# Mutations in a minibinder against a PE domain-containing protein

The target is a PE domain-containing protein from Streptosporangiaceae.

Target sequence: MSGFDQGPDVSHADLRGTGAGLGQTGTTWLEAVAELRAGLEGQGDPWGEGPGSMVQAAYLEVTKKALEVCEALGERQVTSGEDVRVMEANYKAAERRVEEEVARVRRLLEGSGPA

Starting binder sequence: KSIAELLKILLKAASDKQKFQEEVDLDAFDEYPEEGDPKKQLKKLKKRHKKNKKTFKILKKIIKEIIKELEAQ

This is the structural model for those sequences.
């Protein structure tokens, strides 16, 4: 019964669930990046020259920067998921405060008083 | 695991991330605006989210191309 009546409020639950999804998939992405980093370290330079060359030094620097970007993207998505959850909680609290104030004003204007 | 296999794992993680990035509706928060820091936080979140969506879309295309080139060898 109440689940059926919850249809109009699904958007807030969806936002919270999507925030959790942002966080969880951000974490999974970071785990995949860590696995890629370990694999690159174990297999050496797949395009490259041998150790000590200027081409290998450039390859290693570019690869390091690419991995740092991948890590930053994952961290930002985890942070975004956390921010969405906080904002949903704040809006639910604000919505409840407004509902309580409206109910208080209605009781005063109608003279029905608390039962 | 080969680099191609590791990149396929990363590609799947990118696709899962993108799915949730596309489903988030941050404009729904405009219905209950708050002043001050919460409003600034929402604006910053929307900007970061938009940049992340664009970056992951581009990155996913790049990863697909790299996998294709590695497998053509």
């Amino acid at each position: 019964m109440s689940g059926f009546d919850q249809g109009p409020d699904v958007s807030h639950a969806d936002l919270r669930g999507t925030g959790a999804g942002l966080g969880q998939t951000g974490t999974t992405w970071l785990e995949a990046v860590a696995e890629l980093r370990a694999g690159l370290e174990g297999q050496g330079d797949p395009w490259g020259e041998g150790p000590g060359s200027m081409v290998q030094a450039a390859y290693l620097e570019v690869t390091k920067k690419a991995l740092e970007v991948c890590e930053a993207l994952g961290e930002r998505q985890v942070t975004s998921g956390e921010d969405v959850r906080v904002m949903e909680a704040n809006y639910k609290a604000a919505e409840r405060r407004v509902e309580e104030e409206v109910a208080r004003v209605r009781r005063l204007l109608e003279g029905s008083g608390p039962a | 695991k080969s680099i191609a296999e590791l990149l396929k794992i990363l590609l799947k993680a990118a696709s899962d991330k993108q799915k949730f990035q596309e489903e988030v509706d941050l404009d729904a928060f405009d219905e209950y605006p708050e002043e001050g820091d919460p409003k600034k936080q929402l604006k910053k979140l929307k900007k970061r989210h938009k940049k992340n969506k664009k970056t992951f879309k581009i990155l996913k295309k790049i990863i697909k191309e790299i996998i294709k080139e590695l497998e053509a060898q």

All structures and binding outcomes here are computed predictions, not measurements.

## Round 1: E34L/L45K

In the starting binder, loop residue Glu34 rests on target Tyr91, and Leu45 in helix 3 lies against target Ser80, Asp83 and Val84. With E34L/L45K, the binder is predicted to bind far more weakly than the start, which remains the incumbent, or best design so far. The variant cannot be placed reliably on the target, so contacts cannot explain the drop, and either mutation could be responsible.

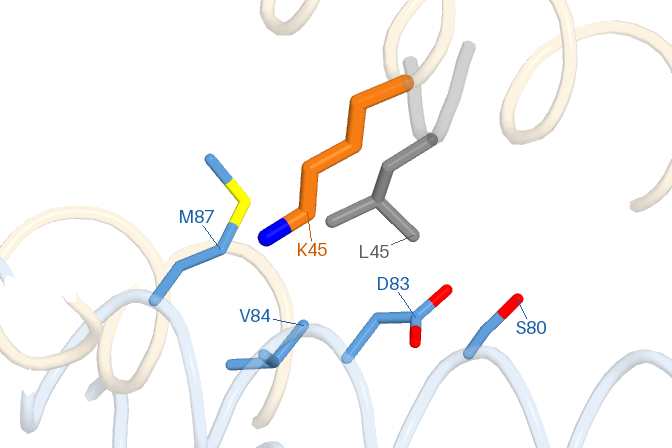
L45K overlaid on the starting pose near target Ser80, Asp83, Val84 and Met87, with the old side chain gray, the new one orange and target residues blue. These views use one predicted model apiece and draw its polar contacts as dashes; the text goes by what most predictions agree on, which may be fewer bonds.

## Round 2: K17M/D37V

Binder Lys17, in helix 1, touches target Thr25, Trp29 and Gln77, hydrogen bonding to the last, while loop residue Asp37 has no lasting contact. Predicted target engagement improves greatly with K17M/D37V, and this variant becomes the incumbent.

Met17 keeps the same neighbors, with a backbone hydrogen bond to Gln77, and binder Val37 and Leu45 both reach target Met87. Replacing charges with nonpolar side chains probably suits the tryptophan and methionine surfaces, because burying a charge means stripping away its water. The two contributions cannot be separated.

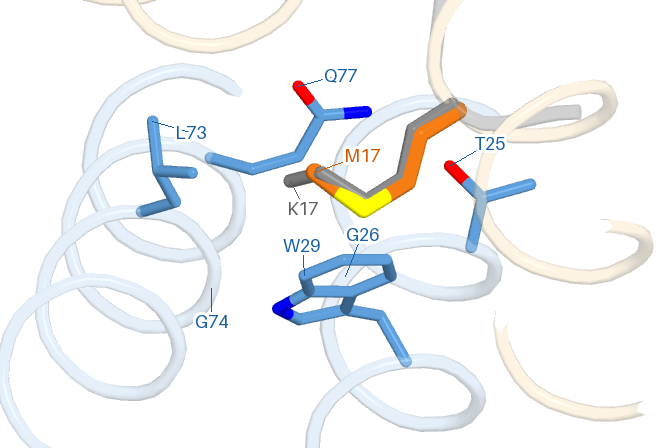
K17M among target Thr25, Trp29, Leu73 and Gln77.

## Round 3: V37L/R48Q

Binder Val37 sits on target Met87. Arg48, in helix 3, lies along target Arg76, hydrogen bonds to Ser80 and forms a salt bridge with Asp83. Upon V37L/R48Q, the complex is predicted to form about as readily, so the incumbent stays. Leu37 still covers Met87, while Gln48 only hydrogen bonds to Arg76. The salt bridge seems dispensable here, perhaps offset by a new hydrogen bond from binder Asn52 to target Ser80.

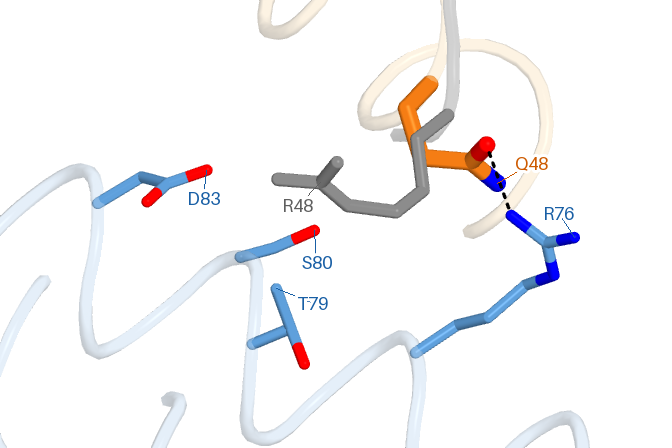
R48Q beside target Arg76, Thr79, Ser80 and Asp83.

## Round 4: A14M/A28L

Binder Ala14, in helix 1, contacts target Trp29, and Ala28, in helix 2, grazes target Leu15. The A14M/A28L variant is expected to bind about as strongly as the incumbent and is not kept. Met14 stays on Trp29, and Leu28 only brushes target Met87. Binder Phe29 loses target Leu15, Val84 and Met87 while helix 3 gains contacts, so the added bulk may simply redistribute the packing.

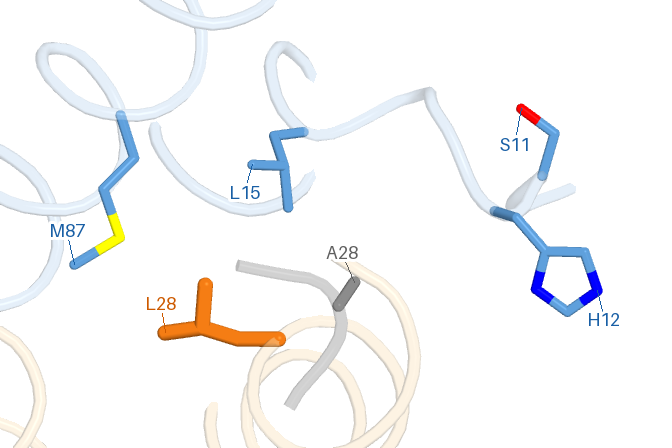
A28L near target Ser11, His12, Leu15 and Met87.

## Round 5: F20I/V37A

Binder Phe20, in helix 1, spreads across target Thr18, Gly21, Leu22 and Thr25, and binder Val37 meets target Met87. With F20I/V37A, predicted binding holds steady, leaving the incumbent in place. Ile20 gives up only Thr18, and Ala37 still reaches Met87. Smaller nonpolar side chains apparently cover enough of both patches.

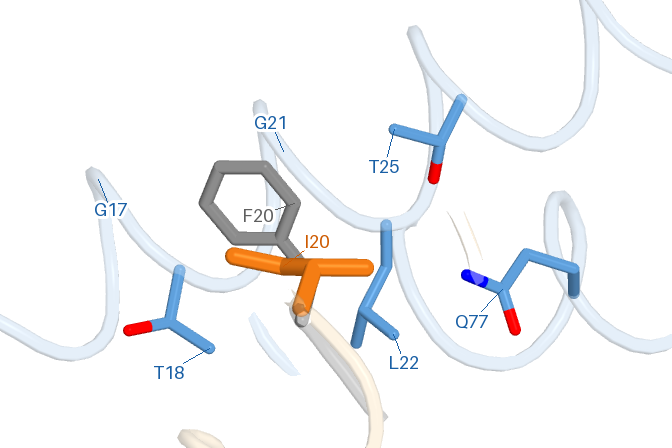
F20I against target Thr18, Gly21, Leu22 and Thr25.

## Round 6: M17L/R48F

Binder Met17 lies among target Thr25, Trp29 and Gln77, while binder Arg48 engages target Arg76, Ser80 and Asp83. The M17L/R48F binder is computed to bind more weakly than the incumbent and is set aside. Leu17 loses Trp29 and the backbone hydrogen bond, and Phe48 merely skims Arg76 and Ser80. Branched leucine may lack methionine's reach, and a phenyl ring cannot replace arginine's polar bonds, but either change could dominate.

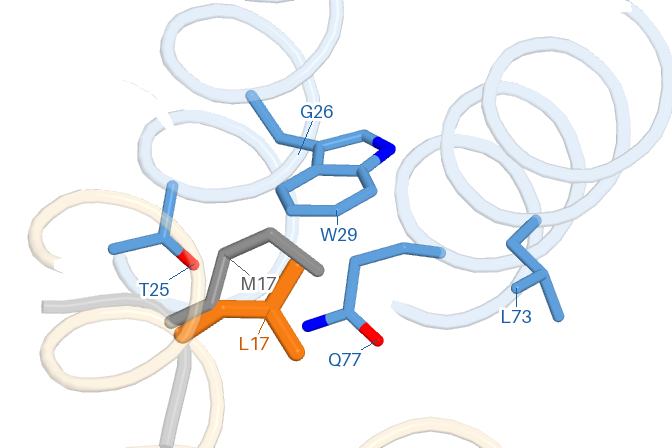
M17L among target Thr25, Trp29, Leu73 and Gln77.

## Round 7: A13I/F20Q

In binder helix 1, Ala13 touches target Thr28 and Trp29, and Phe20 covers the target patch from Thr18 to Thr25. Modelled engagement with A13I/F20Q is comparable to that of the incumbent, which is retained. Ile13 keeps alanine's partners, whereas Gln20 holds only target Gly21. Binder Ile3 and Leu10 gain contact with target Leu36, which may make up for the missing ring.

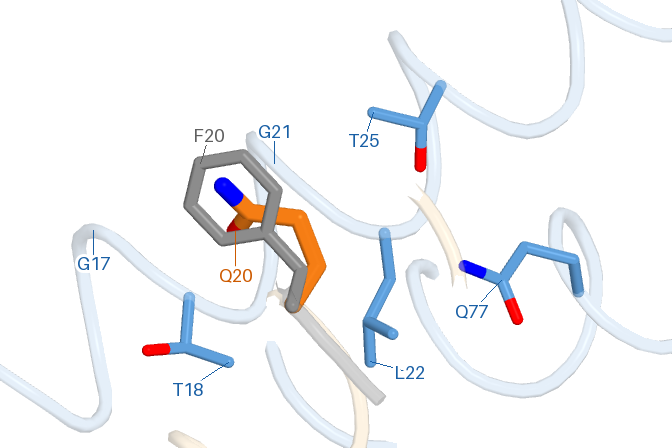
F20Q near target Thr18, Gly21, Leu22 and Thr25.

## Round 8: F20L/L59F

Binder Phe20 lies over target Gly21 and its neighbors, and Leu59, in helix 3, contacts target Trp29 and Cys70. Upon F20L/L59F, the complex is expected to form about as readily, and neither mutation is carried forward. Leu20 retains target Gly21 and Leu22. Phe59 leaves Trp29 and sits on target Val69, Cys70 and Leu73, plausibly trading one hydrophobic surface for another.

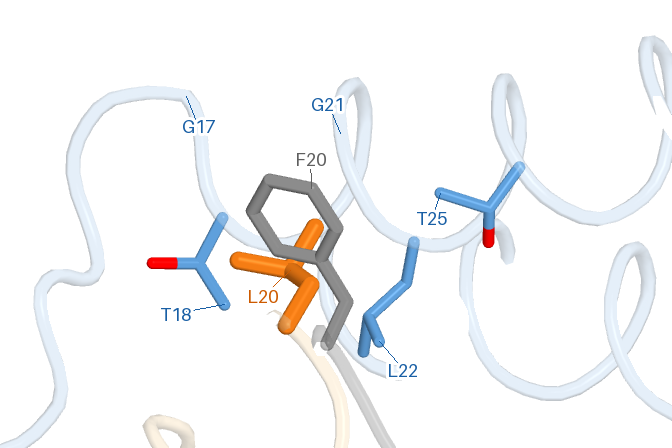
F20L beside target Thr18, Gly21, Leu22 and Thr25.

## Round 9: R48V/N52Y

Binder Arg48 bonds to target Ser80 and Asp83. One helical turn away, Asn52 touches target Leu73 and hydrogen bonds to its backbone and to Arg76. The R48V/N52Y variant is predicted to bind about as strongly, so the incumbent stands. Val48 touches only Arg76. Tyr52 keeps the backbone bond, lies against target Leu73, Arg76 and Gln77, and hydrogen bonds to Gln77. Gains at one position may balance losses at the other.

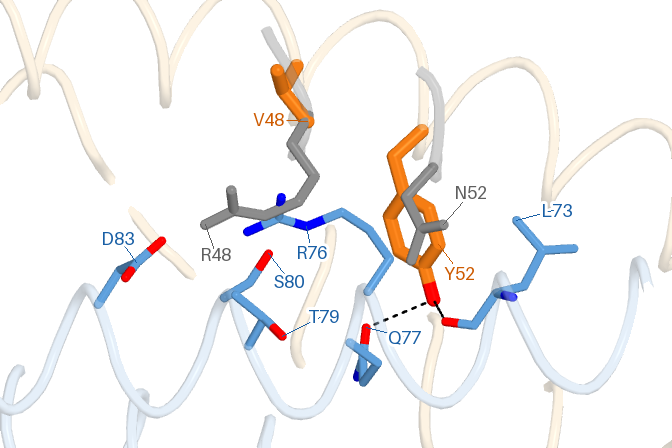
R48V/N52Y along target Leu73, Arg76, Gln77, Ser80 and Asp83.

## Round 10: D16Q/L45R

Binder Asp16, in helix 1, contacts target Thr25, and binder Leu45 rests on target Ser80, Asp83 and Met87. Computed binding holds steady with D16Q/L45R, and the incumbent is unchanged. Gln16 grazes target Thr25 and Thr28, while Arg45 exchanges the Ser80 and Met87 contacts for a salt bridge to Asp83. A positive charge can thus be accommodated here, so charge alone is unlikely to explain round 1.

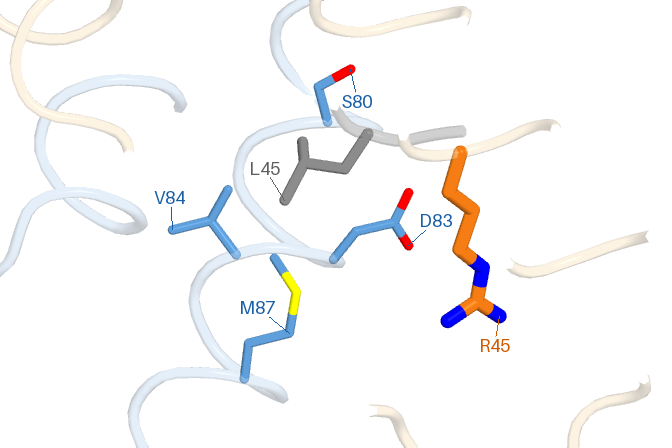
L45R facing target Ser80, Asp83, Val84 and Met87.

## Round 11: D30E/E31P

Asp30 and Glu31, in binder helix 2, make no persistent contact with the target. The D30E/E31P binder is predicted to bind about as strongly as the incumbent and is not adopted. Neither new residue engages the target, which probably explains why even proline, often disruptive in a helix, is tolerated.

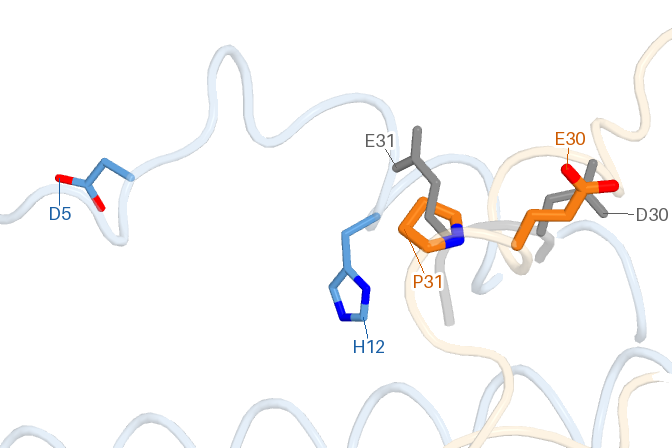
D30E/E31P with target Asp5 and His12.

## Round 12: G36V/N52T

Binder loop residue Gly36 makes a backbone hydrogen bond to target Asn90, and binder Asn52 bonds to target Leu73 and Arg76. Predicted engagement improves with G36V/N52T, making this the new incumbent.

Val36 keeps the backbone bond and adds packing against target Asn90 and Tyr91, while Thr52 only brushes target Arg76 and Gln77. Binder Tyr32 gains a hydrogen bond to the backbone of target Ser11, and binder Phe29 reaches target Thr18. Valine may both add buried surface and stiffen the loop, although its effect is not isolated from that of N52T.

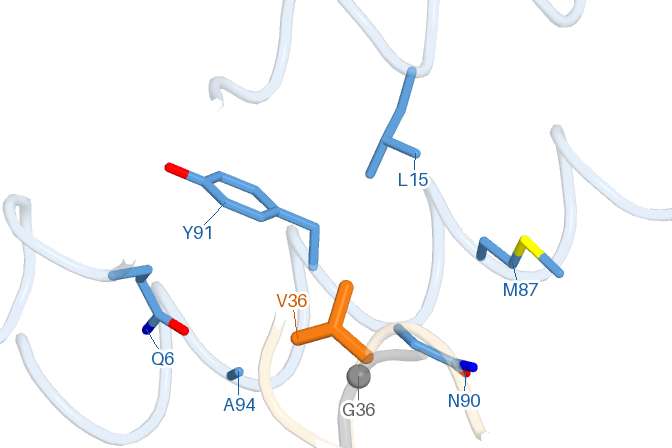
G36V near target Met87, Asn90, Tyr91 and Ala94, with the earlier binder overlaid on the variant's pose.

## Round 13: K1H/Q21Y

The binder's N-terminal Lys1 lightly touches target Glu35, and Gln21, in helix 1, hydrogen bonds to target Gln77. Upon K1H/Q21Y, the modelled complex forms about as readily, so the incumbent remains. His1 has no stable partner, and Tyr21 both bonds to Gln77 and leans on it. Tyrosine appears to fill the same polar role as glutamine.

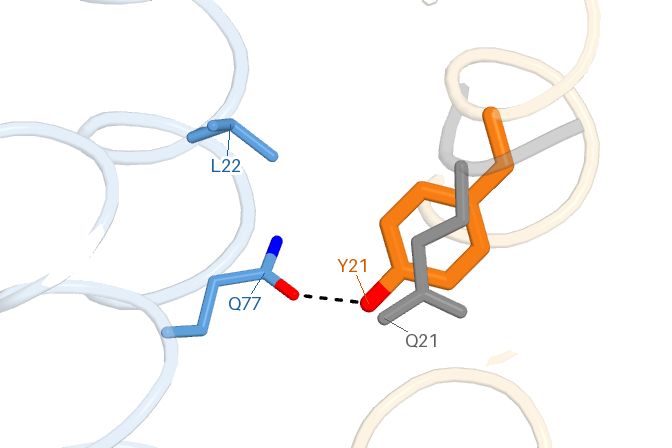
Q21Y beside target Leu22 and Gln77.

## Round 14: I3L/L10A

In binder helix 1, Ile3 contacts target Leu40 and Gln43, and Leu10 contacts target Trp29, Ala32 and Val33. The I3L/L10A variant is expected to bind about as strongly as the incumbent and is not kept. Leu3 holds only Leu40, and Ala10 scarcely reaches Trp29 and Ala32. A new salt bridge from binder Lys1 to target Glu35 may compensate, though the contacts do not fully explain this tolerance.

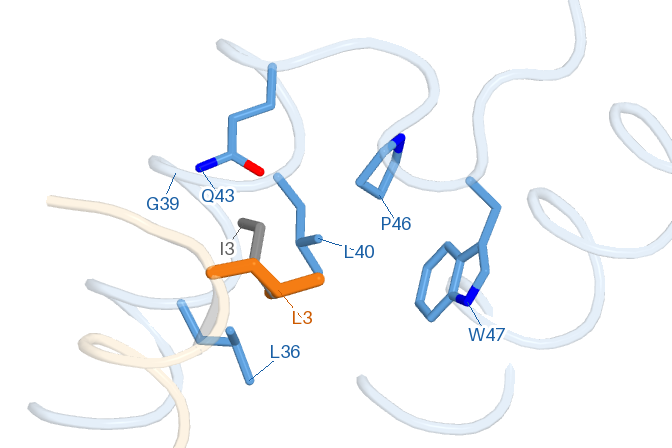
I3L near target Leu36, Gly39, Leu40 and Gln43.

## Round 15: L6I/P33V

Binder Leu6, in helix 1, lies against target Glu35 and Leu36, while binder loop residue Pro33 has no lasting contact. With L6I/P33V, predicted binding deteriorates, and the incumbent stays. Ile6 keeps the same partners and Val33 finds none. Elsewhere, binder Phe29 loses target Thr18, and binder Tyr32 loses target Val10 and its bond to Ser11. Proline may help shape this loop, though an effect of L6I cannot be excluded.

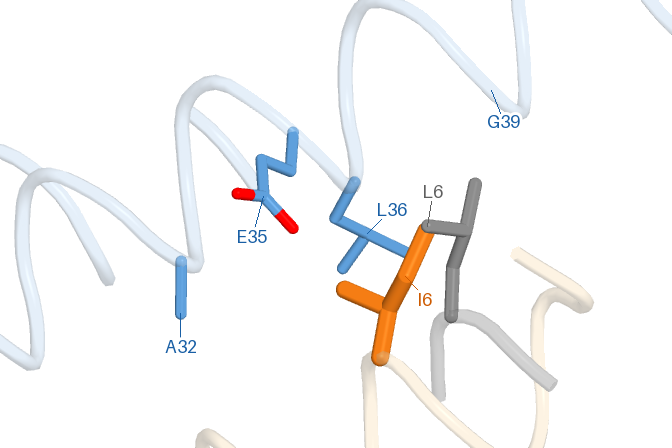
L6I against target Ala32, Glu35, Leu36 and Gly39.

## Round 16: F20S/R48Q

Binder Phe20 covers target Thr18, Gly21, Leu22 and Thr25, and binder Arg48 engages target Arg76, Ser80 and Asp83. The F20S/R48Q binder is computed to bind more weakly than the incumbent and is dropped. Ser20 loses Thr18 and Gly21 but hydrogen bonds to target Thr25 and Gln77, and Gln48 touches only Arg76. Binder Tyr32 again loses its Val10 contact and Ser11 bond. Both positions tolerate changes in earlier rounds, so the cost may come from serine's small size or from weakening both sites together.

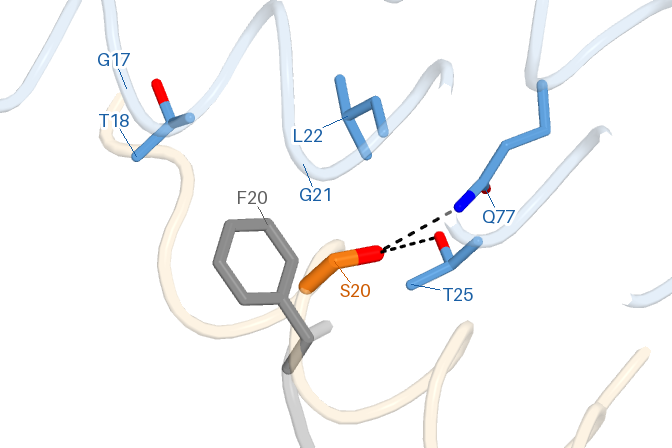
F20S among target Thr18, Gly21, Leu22, Thr25 and Gln77.

## Round 17: A28L/F29N

In binder helix 2, Ala28 grazes target Val10, and Phe29 nestles among target Leu15, Thr18, Val84 and Met87. Predicted engagement is reduced with A28L/F29N, so the incumbent is retained. Leu28 reaches Met87, Asn29 makes no stable contact, and binder Tyr32 loses the same Val10 and Ser11 interactions. Small, polar asparagine probably suits this largely hydrophobic patch poorly. Still, Phe29 loses contacts without penalty in round 4, so its packing may not be the whole explanation.

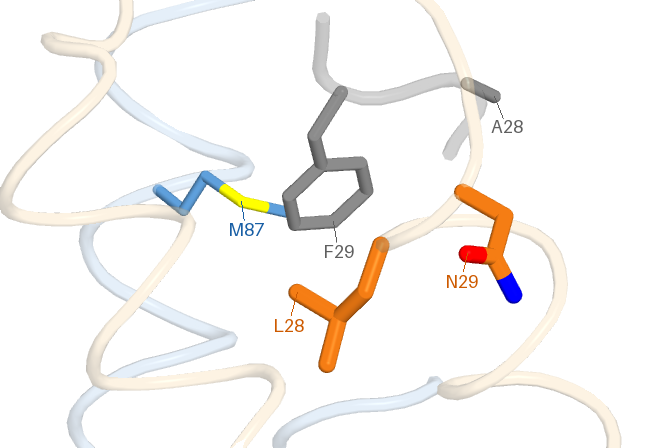
A28L/F29N near target Met87, with the earlier binder overlaid on the variant's pose.

## The resulting design and the target's preferences

The best design overall is the round 12 variant, which carries K17M/G36V/D37V/N52T and is predicted to bind far more strongly than the start.

Final binder sequence: KSIAELLKILLKAASDMQKFQEEVDLDAFDEYPEEVVPKKQLKKLKKRHKKTKKTFKILKKIIKEIIKELEAQ

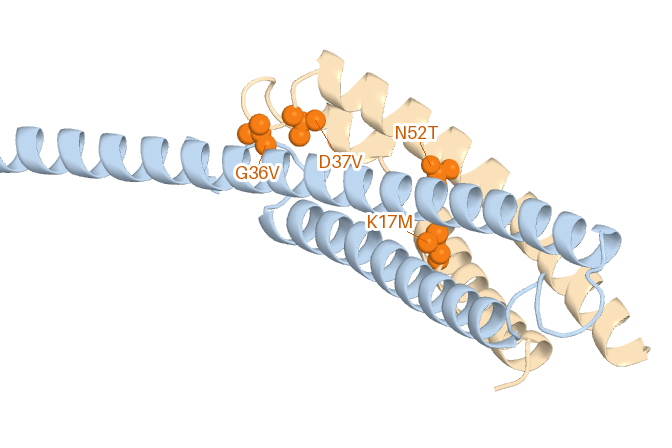
The whole final complex, with the target pale blue, the binder pale orange and side chains that differ from the start as orange spheres.

The predictions favor nonpolar coverage of two target regions. Around target Trp29, the binder places Leu10, Ala13, Ala14, Met17, Phe56, Leu59 and Ile63, with flexible, uncharged methionine the apparent preference at position 17. Around target Met87, Asn90 and Tyr91, the favored design has valines at binder positions 36 and 37, supported by Phe29, Tyr32 and Leu45. Position 37 also accepts alanine or leucine.

Between these regions, binder position 20 accepts several medium or large side chains, and position 21 bonds to target Gln77 as either glutamine or tyrosine. Binder Arg48 complements target Ser80 and Asp83 but is replaceable in some combinations. Extra bulk at binder positions 13, 14 and 59 brings no evident predicted gain.

The predictions disfavor E34L/L45K most strongly, and also M17L/R48F, L6I/P33V, F20S/R48Q and A28L/F29N. The last three all loosen binder Tyr32 from target Val10 and Ser11, which suggests preserving that loop's shape, including Pro33. Because every mutation comes paired with another, these preferences are firmer for the combinations than for any single residue.